The target is a proteinase inhibitor I42 chagasin domain-containing protein from Methanosarcina.

Target sequence: MQELEVLPPINAAVGEIFEISIPSNPSSTGYNCLLSEMPSCVYFVESTYVPDEPTIPGKGGTSNFKFVAVESGNGPIIFHSVKFSQPLDILEPTPMQQRFVIVE

Starting nanobody binder, numbered sequentially like the target: QVKLEESGGGLVQAGRSLRLSCAASEHIPSDYLMGWFRQAPGKERESVAVILESKGIRSYADSVKGRFTISRDNAKKTLYLQMNSLKPEDTAVYYCAAVARNRIGFGSWGQGTQVTVSS

Co-folded model of the target and the binder:
């Protein structure tokens, strides 16, 4: 998984639904993008994976993470890319990625 | 572990109304975020409406604002979605979900209920 580009903070109003989209190719690379931290001003709703078109084995896609802003605040939403090796006694951490959110 | 069960879907003519229900196996605290989501064939799942009682929040996707209303009945442990002025583009499987404050990765989801809107 590649790191997120440096992007300006997400600005959200209380009650707003927003997404963070991360390019990923878990079927080809074995790396999965995991949400690991978020500020208390948001709730995590779900993640989904949208394959790039055309959908063929090994072609990548986008991991989408949906949130709801619930109170004023700010902080980073943090993702880790992780690969589970065989045998499963090895976890290979990868660079932390983040997107800052400001809720007003 | 909370179990969620959607009901109330069906085939309906455009312009008509349906009310979806989501029955919970136990009381869901007011600081859980609850919501309705939908997925049409060949499309990604999208948020439709969310409610967070502890903060007085009810929020809707732009495509349904003014037509859909989310509500909770805590005595009945049920989440509702009132869908008025239905359009063919509202055709989808509708899911309810509940997530705790600060929960990462794990929400409770129902099995879905089909809504089909004919022209």
């Amino acid at each position: 998984m590649q790191e997120l580009e440096v992007l300006p903070p997400i600005n959200a109003a209380v009650g707003e639904i927003f997404e963070i989209s991360i390019p990923s190719n878990p079927s080809s690379t074995g790396y999965n993008c995991l949400l690991s931290e978020m500020p208390s001003c948001v709730y995590f709703v779900e993640s989904t994976y949208v394959p790039d078109e055309p959908t063929i084995p090994g072609k990548g896609g986008t991991s989408n993470f949906k949130f709801v802003a619930v109170e004023s605040g700010n902080g980073p939403i943090i993702f880790h890319s992780v690969k589970f090796s065989q045998p499963l006694d090895i976890l290979e951490p990868t660079p932390m990625q983040q997107r800052f959110v400001i809720v007003e | 572990q909370v179990k969620l069960e959607e009901s109330g879907g069906g085939l309906v003519q455009a312009g008509r109304s349906l009310r979806l229900s989501c029955a919970a196996s136990e009381h869901i605290p007011s600081d859980y975020l609850m919501g309705w989501f939908r997925q049409a064939p060949g499309k990604e799942r999208e948020s439709v409406a969310v409610i967070l009682e502890s903060k007085g929040i009810r929020s809707y996707a732009d495509s349904v604002k003014g037509r859909f209303t989310i509500s909770r009945d805590n005595a009945k442990k049920t989440l509702y979605l009132q869908m008025n002025s239905l359009k063919p583009e509202d055709t989808a499987v509708y899911y309810c979900a509940a997530v705790a404050r600060n929960r990462i990765g794990f929400g409770s989801w129902g099995q879905g209920t089909q809504v089909t809107v004919s022209s």

Every structure and binding effect described here is computed, and none has been measured.

The first candidate makes two mutations in the binder, S59E and A100V. Ser59, in CDR2, rests against the target's Gly15 and hydrogen-bonds to its backbone, while Ala100, in CDR3, only grazes the target's Tyr43. Predicted binding is sharply reduced, and no reliable binding geometry emerges. A new negative charge near the target's Glu16 could be responsible, but so could the bulkier valine.

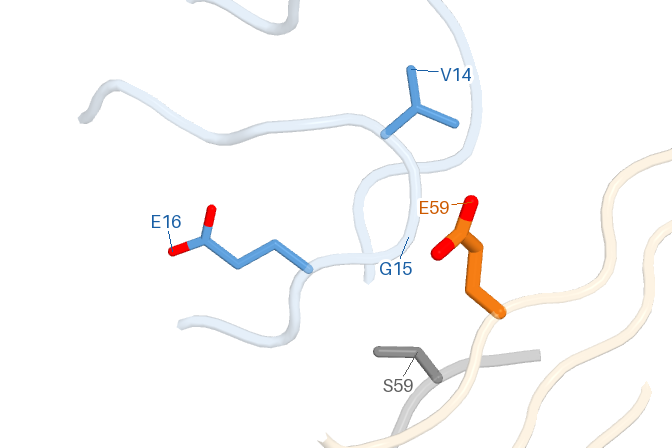
S59E beside the target's Val14, Gly15 and Glu16, with the old side chain in gray, the new one in orange and target residues in blue. Dashes in these pictures mark polar contacts in a single prediction; the text goes by what most predictions agree on, which may be fewer bonds.

S59D changes the same serine on its own, exchanging the hydroxyl beside the target's Gly15 for a short acidic side chain. This candidate underperforms badly in silico and cannot be placed with confidence. Both acids may be repelled by the target's Glu16, or pay too much to shed water against its backbone.

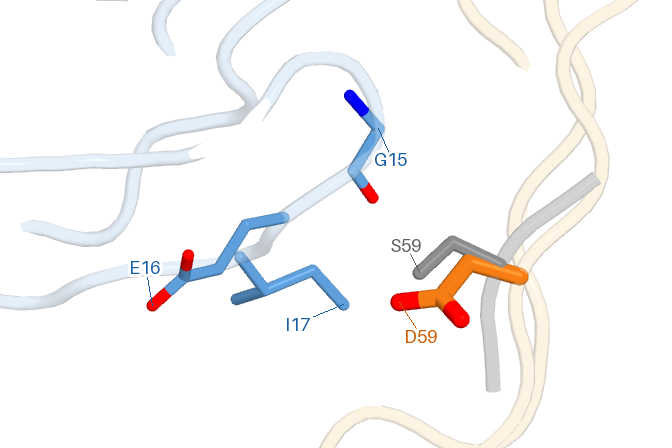
S59D with the target's Gly15, Glu16 and Ile17.

Next come L52Y in CDR2 and R101I in CDR3. Leu52 lies against the target's Tyr43 and Val70; Arg101 also touches Tyr43 and forms a salt bridge with the target's Glu71. Computed binding goes down steeply, leaving the arrangement uncertain. Isoleucine cannot pair with a glutamate, and tyrosine may crowd the leucine's site, but the two effects cannot be separated.

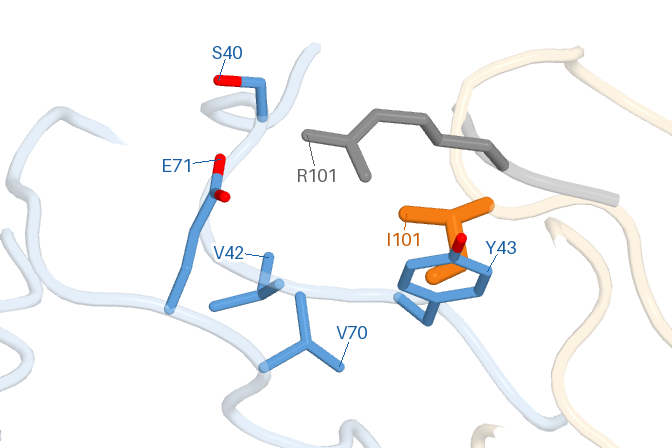
R101I, overlaid on the earlier complex, with the target's Ser40, Tyr43 and Glu71.

G105L adds a side chain to a CDR3 glycine that makes only faint contact with the target's Phe44. The mutation is predicted to destabilize the complex severely, and no dependable structure results. Leucine may not fit here, or the loop may need a backbone shape that leucine adopts poorly.

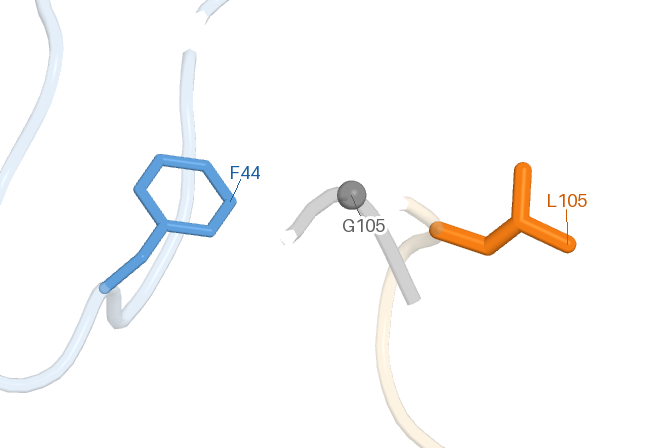
G105L next to the target's Phe44.

In CDR3, Val99 brushes the target strand running through Tyr43, Phe44 and Val45. With V99Y, predicted binding is essentially unchanged. The tyrosine hydrogen-bonds to the backbone of Val45, and the binder's framework Ser47 gains a hydrogen bond to the target's Glu46. Such bonds replace bonds to water, which may explain the lack of net gain. The starting sequence remains the working design.

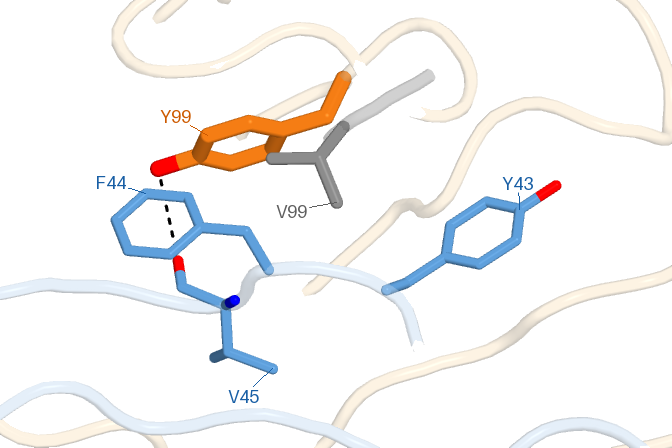
V99Y along the target's Tyr43, Phe44 and Val45.

K55I replaces a CDR2 lysine that both leans on the target's Glu71 and forms a salt bridge with it. Predicted binding falls a long way, and the nanobody's placement becomes unclear. Isoleucine offers the carboxylate no partner, so the lost charge pair is a likely contributor.

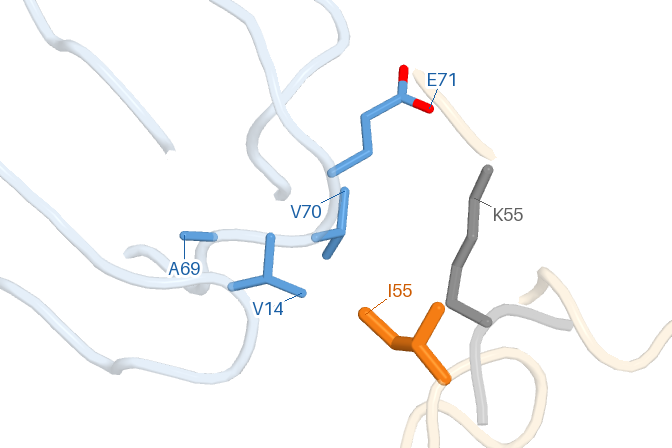
K55I near the target's Val14, Val70 and Glu71.

L52V shortens the leucine that sits on the target's Tyr43 and Val70. The candidate performs about as well in silico as the working design, and is not adopted. Valine scarcely reaches either residue, and the binder's Lys55 no longer presses against Glu71. Close packing at position 52 thus seems dispensable when the replacement is small and nonpolar.

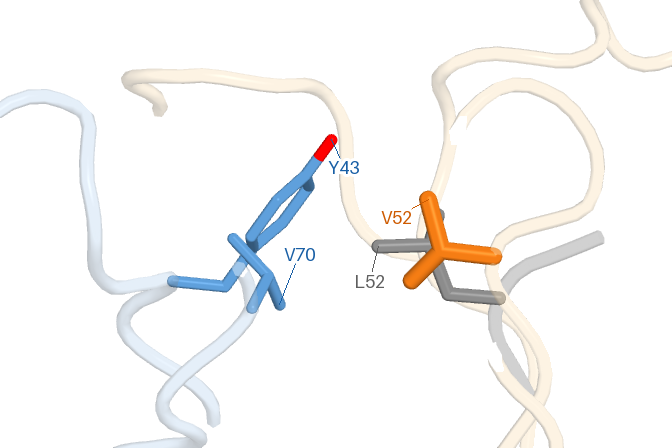
L52V facing the target's Tyr43 and Val70.

Two CDR1 neighbors change together in Y32R and L33P. Tyr32 is in marginal contact with the target's Tyr43, whereas Leu33 nestles against both Tyr43 and Val68. The pair is predicted to destabilize the complex greatly, and yields no trustworthy model. Proline removes the leucine's reach and a backbone NH, a plausible cost, though the arginine may contribute too.

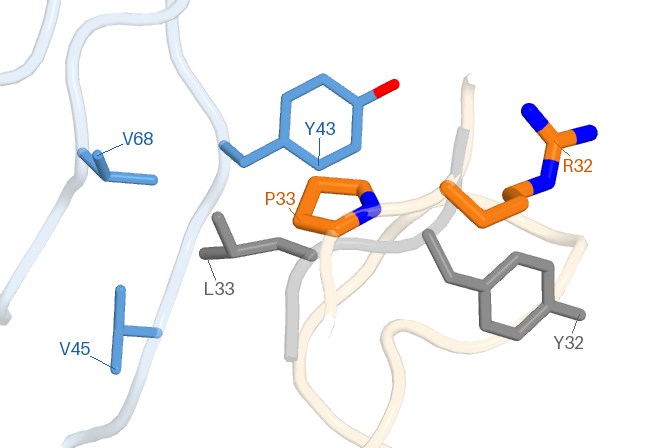
Y32R and L33P with the target's Tyr43, Val45 and Val68.

Asp31, also in CDR1, uses its backbone to hydrogen-bond with the target's Tyr43. Under D31M, computed binding goes down and the docking becomes uncertain. Methionine has the same backbone atoms, so that contact does not explain the result; the aspartate may help shape the loop.

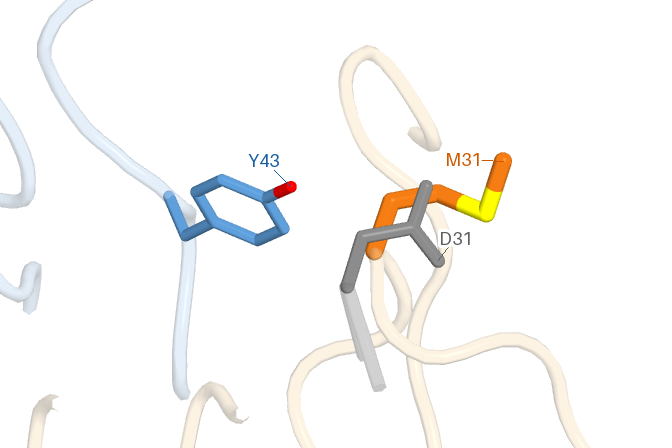
D31M beside the target's Tyr43.

S59A removes the hydroxyl from the serine that touches and hydrogen-bonds to the target's Gly15. Predicted binding is improved. Alanine now meets the target's Ile17, and the binder's Ser47 hydrogen-bonds to the target's Glu46. Taken with the two acids, this suggests a site suited to a small, uncharged side chain, where nonpolar contact can outweigh a hydrogen bond. S59A enters the working design.

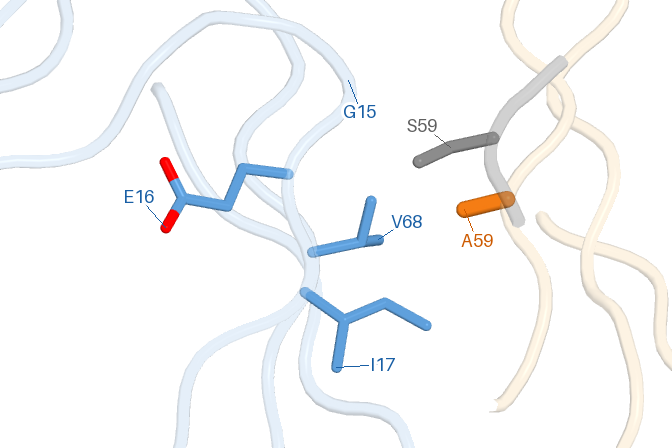
S59A among the target's Gly15, Glu16, Ile17 and Val68.

I104F places an aromatic ring in CDR3, where isoleucine lies against the target's Leu35 and Ser36. This candidate outperforms the working design in silico. Phenylalanine keeps both contacts and extends to the target's Met38, probably burying more nonpolar surface with its broad face. The mutation is carried forward alongside S59A.

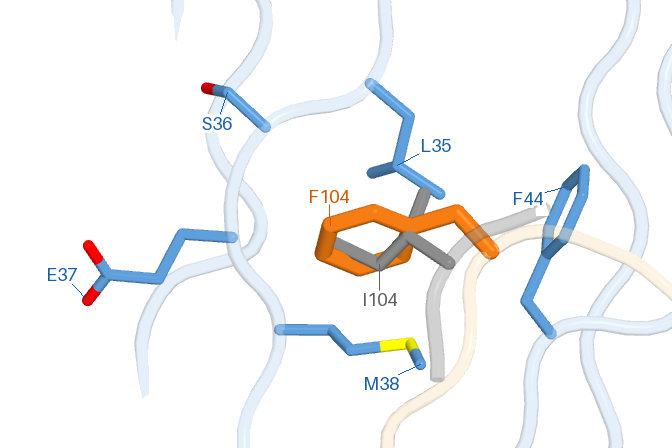
I104F with the target's Leu35, Ser36, Glu37, Met38 and Phe44.

In the current working design, Val50 of CDR2 lightly touches the target's Val45 and Val68. V50T swaps one of its methyl groups for a hydroxyl. Computed binding drops sharply, with no well-defined complex. Since the shape hardly changes, the likely cost is polarity: a hydroxyl facing two valine side chains has nothing to bond with.

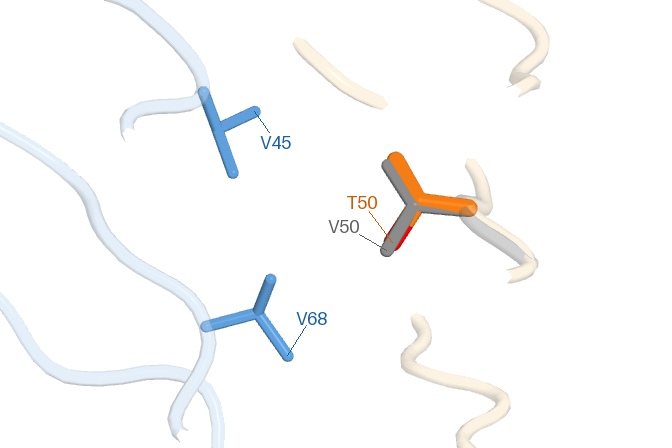
V50T, superimposed on the earlier complex, opposite the target's Val45 and Val68.

The next candidate combines I57H and R101N. Ile57, in CDR2, contacts the target's Gly15 and Val70. Arg101 now hydrogen-bonds to the backbone of the target's Ser40, besides touching Tyr43 and pairing with Glu71. Predicted binding is greatly reduced, and the geometry is unresolved. Histidine brings polarity to a nonpolar contact, and asparagine gives up the arginine's charge and reach. Either could account for the loss.

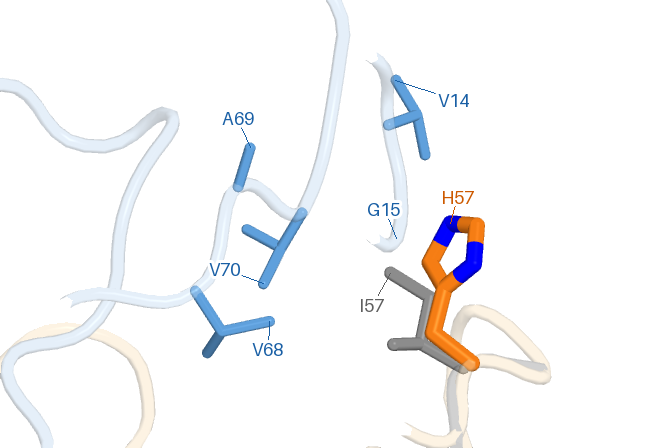
I57H, overlaid on the earlier complex, near the target's Val14, Gly15 and Val70.

K55R and F106N alter the lysine that touches and pairs with the target's Glu71, and a CDR3 phenylalanine resting on the target's Val45. Together they underperform by a wide margin in silico. The nanobody shifts: Arg55 keeps the salt bridge, while Asn106 touches the target's Glu46 and bonds to the backbone of the target's Ser47. The binder's Arg45 pairs with Glu46, but its Ser47 loses its bonds to that residue, and its Glu44 approaches the like-charged target Glu19. Losing the ring on Val45 may trigger the shift, although neither mutation is tested alone.

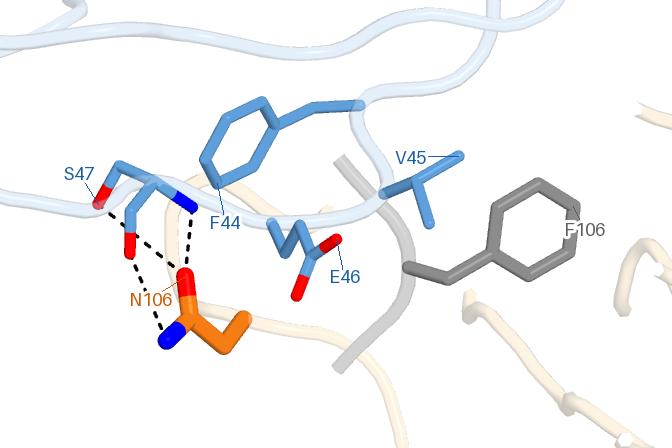
F106N, with the old binder overlaid on the new complex, along the target's Phe44, Val45, Glu46 and Ser47.

V99Q and G105N put two amides into CDR3, where Val99 just reaches the target's Tyr43 and Gly105 skims its Phe44. The pair is predicted to stabilize the complex. Gln99 hydrogen-bonds to the backbone of Phe44, while Asn105 stays in slight contact. The binder's Arg103 now lies against the target's Met38 and Tyr43 and bonds to the backbone of Val42. Some contacts go, including binder Phe37 with target Val45 and the close packing of Lys55 on Glu71.

The gain may come from a better-seated loop, and asparagine, unlike leucine, readily adopts glycine-like backbone shapes. Neither mutation can be credited alone, and both join the working design.

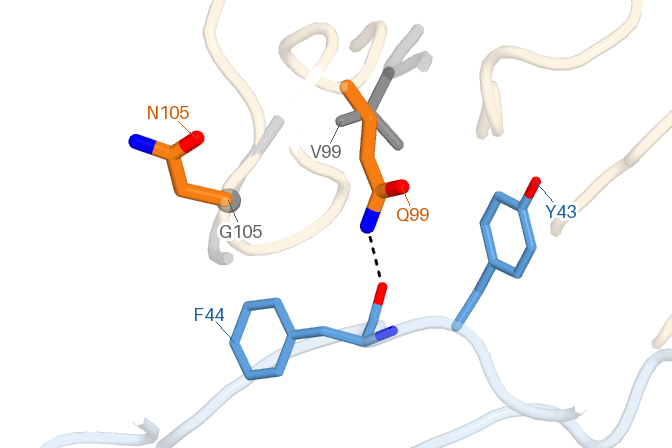
V99Q and G105N beside the target's Tyr43 and Phe44.

L52D puts an acid in place of the leucine covering the target's Tyr43 and Val70. Computed binding goes down. Aspartate hydrogen-bonds to Tyr43, but the binder's Lys55 loses its salt bridge to Glu71 and moves against Val70. Given that valine is tolerated, the trouble is probably the charge on a largely nonpolar patch, more than the lost bulk.

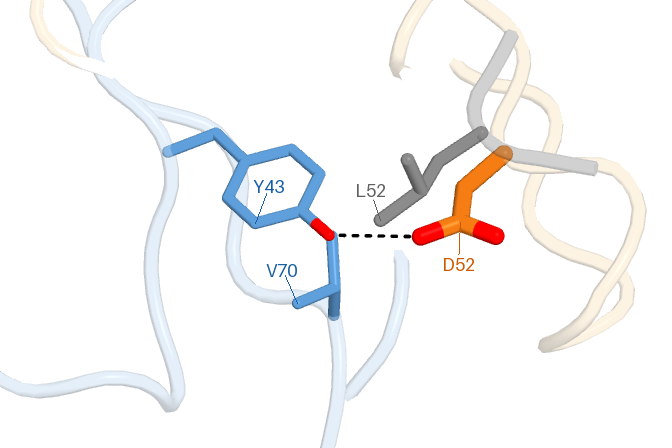
L52D facing the target's Tyr43 and Val70.

N102G and F106Y change a CDR3 asparagine with no lasting target contact and the phenylalanine on the target's Val45. Predicted binding stays about level. Tyr106 keeps that contact and adds a hydrogen bond to Val45's backbone, and Gly102 grazes the target's Met38. The binder's Arg101 regains contact with Tyr43, but Arg103 lets go of Met38, Val42 and Tyr43. Gains and losses may cancel, and the working design stays as it is.

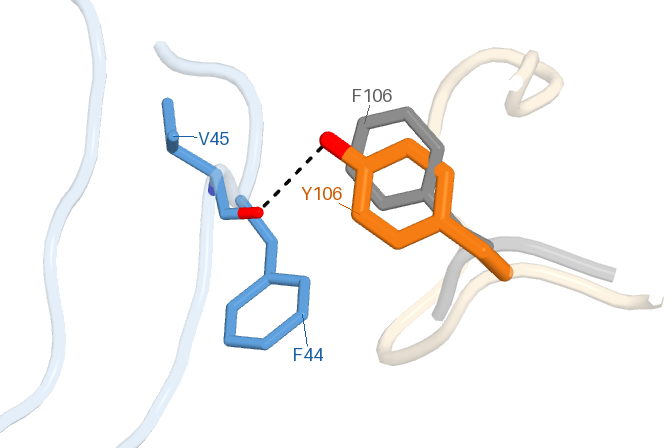
F106Y with the target's Phe44 and Val45.

K55Y offers an aromatic ring in place of the lysine salt-bridged to the target's Glu71. The candidate underperforms in silico. Tyrosine spreads across the target's Tyr43, Val70 and Glu71, but the wider contact apparently does not repay the missing charge pair, in line with the isoleucine result.

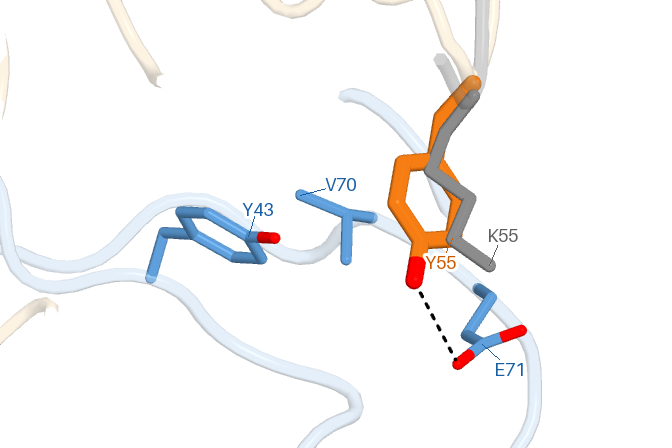
K55Y against the target's Tyr43, Val70 and Glu71.

L52I and R103V replace the leucine on the target's Tyr43 and Val70, and the arginine that touches its Met38 and Tyr43 and bonds to Val42's backbone. Predicted binding is reduced. Ile52 retains only Tyr43, and Val103 has no stable target contact. The binder's Leu33, Ile57 and Phe106 each lose a contact too, while its Phe37 gains some. Because valine is tolerated at 52, the arginine is the likelier loss, though this remains an inference. Neither mutation is kept.

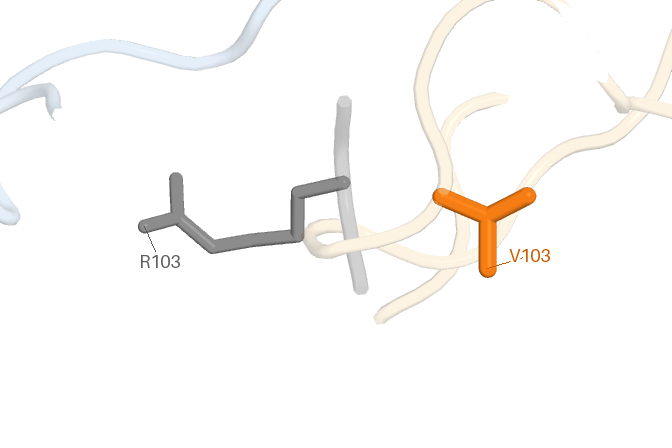
R103V, with the old binder overlaid on the new complex and no target residue near enough to draw.

The best design overall carries S59A, V99Q, I104F and G105N. It far outperforms the starting nanobody in silico, and its interface is modelled with moderate confidence.

Final sequence: QVKLEESGGGLVQAGRSLRLSCAASEHIPSDYLMGWFRQAPGKERESVAVILESKGIRAYADSVKGRFTISRDNAKKTLYLQMNSLKPEDTAVYYCAAQARNRFNFGSWGQGTQVTVSS

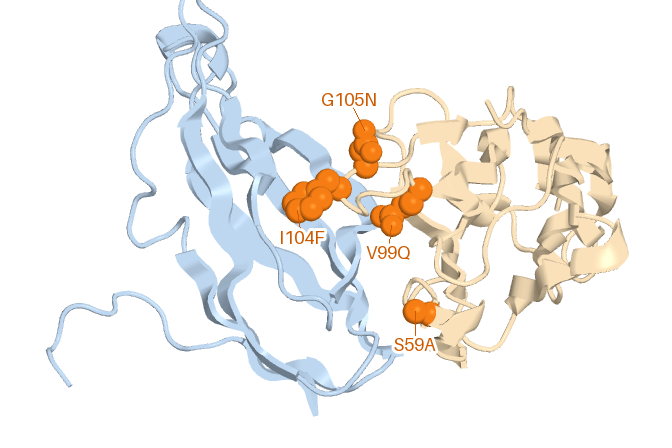
The whole final complex, with the target in pale blue, the binder in pale orange and side chains that differ from the start as orange spheres.

The predictions favor a binder that covers the target's Tyr43, Val45, Val68 and Val70 with nonpolar side chains, supplied here by Leu33, Val50, Leu52, Ile57 and Phe106. Position 52 tolerates valine, and an aromatic ring appears to suit 106. On either side, they favor a small alanine at 59 against the target's Ile17 and a large phenylalanine at 104 across its Leu35 to Met38.

The favored polar contacts are specific. The binder's Lys55 pairs with the target's Glu71, its Ser47 bonds to Glu46, and its Asp31 backbone bonds to Tyr43. In CDR3, Gln99, introduced together with Asn105, reaches the target backbone at Phe44, and Arg103 does so at Val42. Arg101 is prudent to keep, though it is only ever changed alongside another mutation.

The predictions disfavor acids at binder positions 52 and 59, a hydroxyl at 50, uncharged replacements at 55, methionine at 31 and leucine at 105. An added hydrogen bond or a wider contact does not by itself improve computed binding, especially when it costs the salt bridge to the target's Glu71.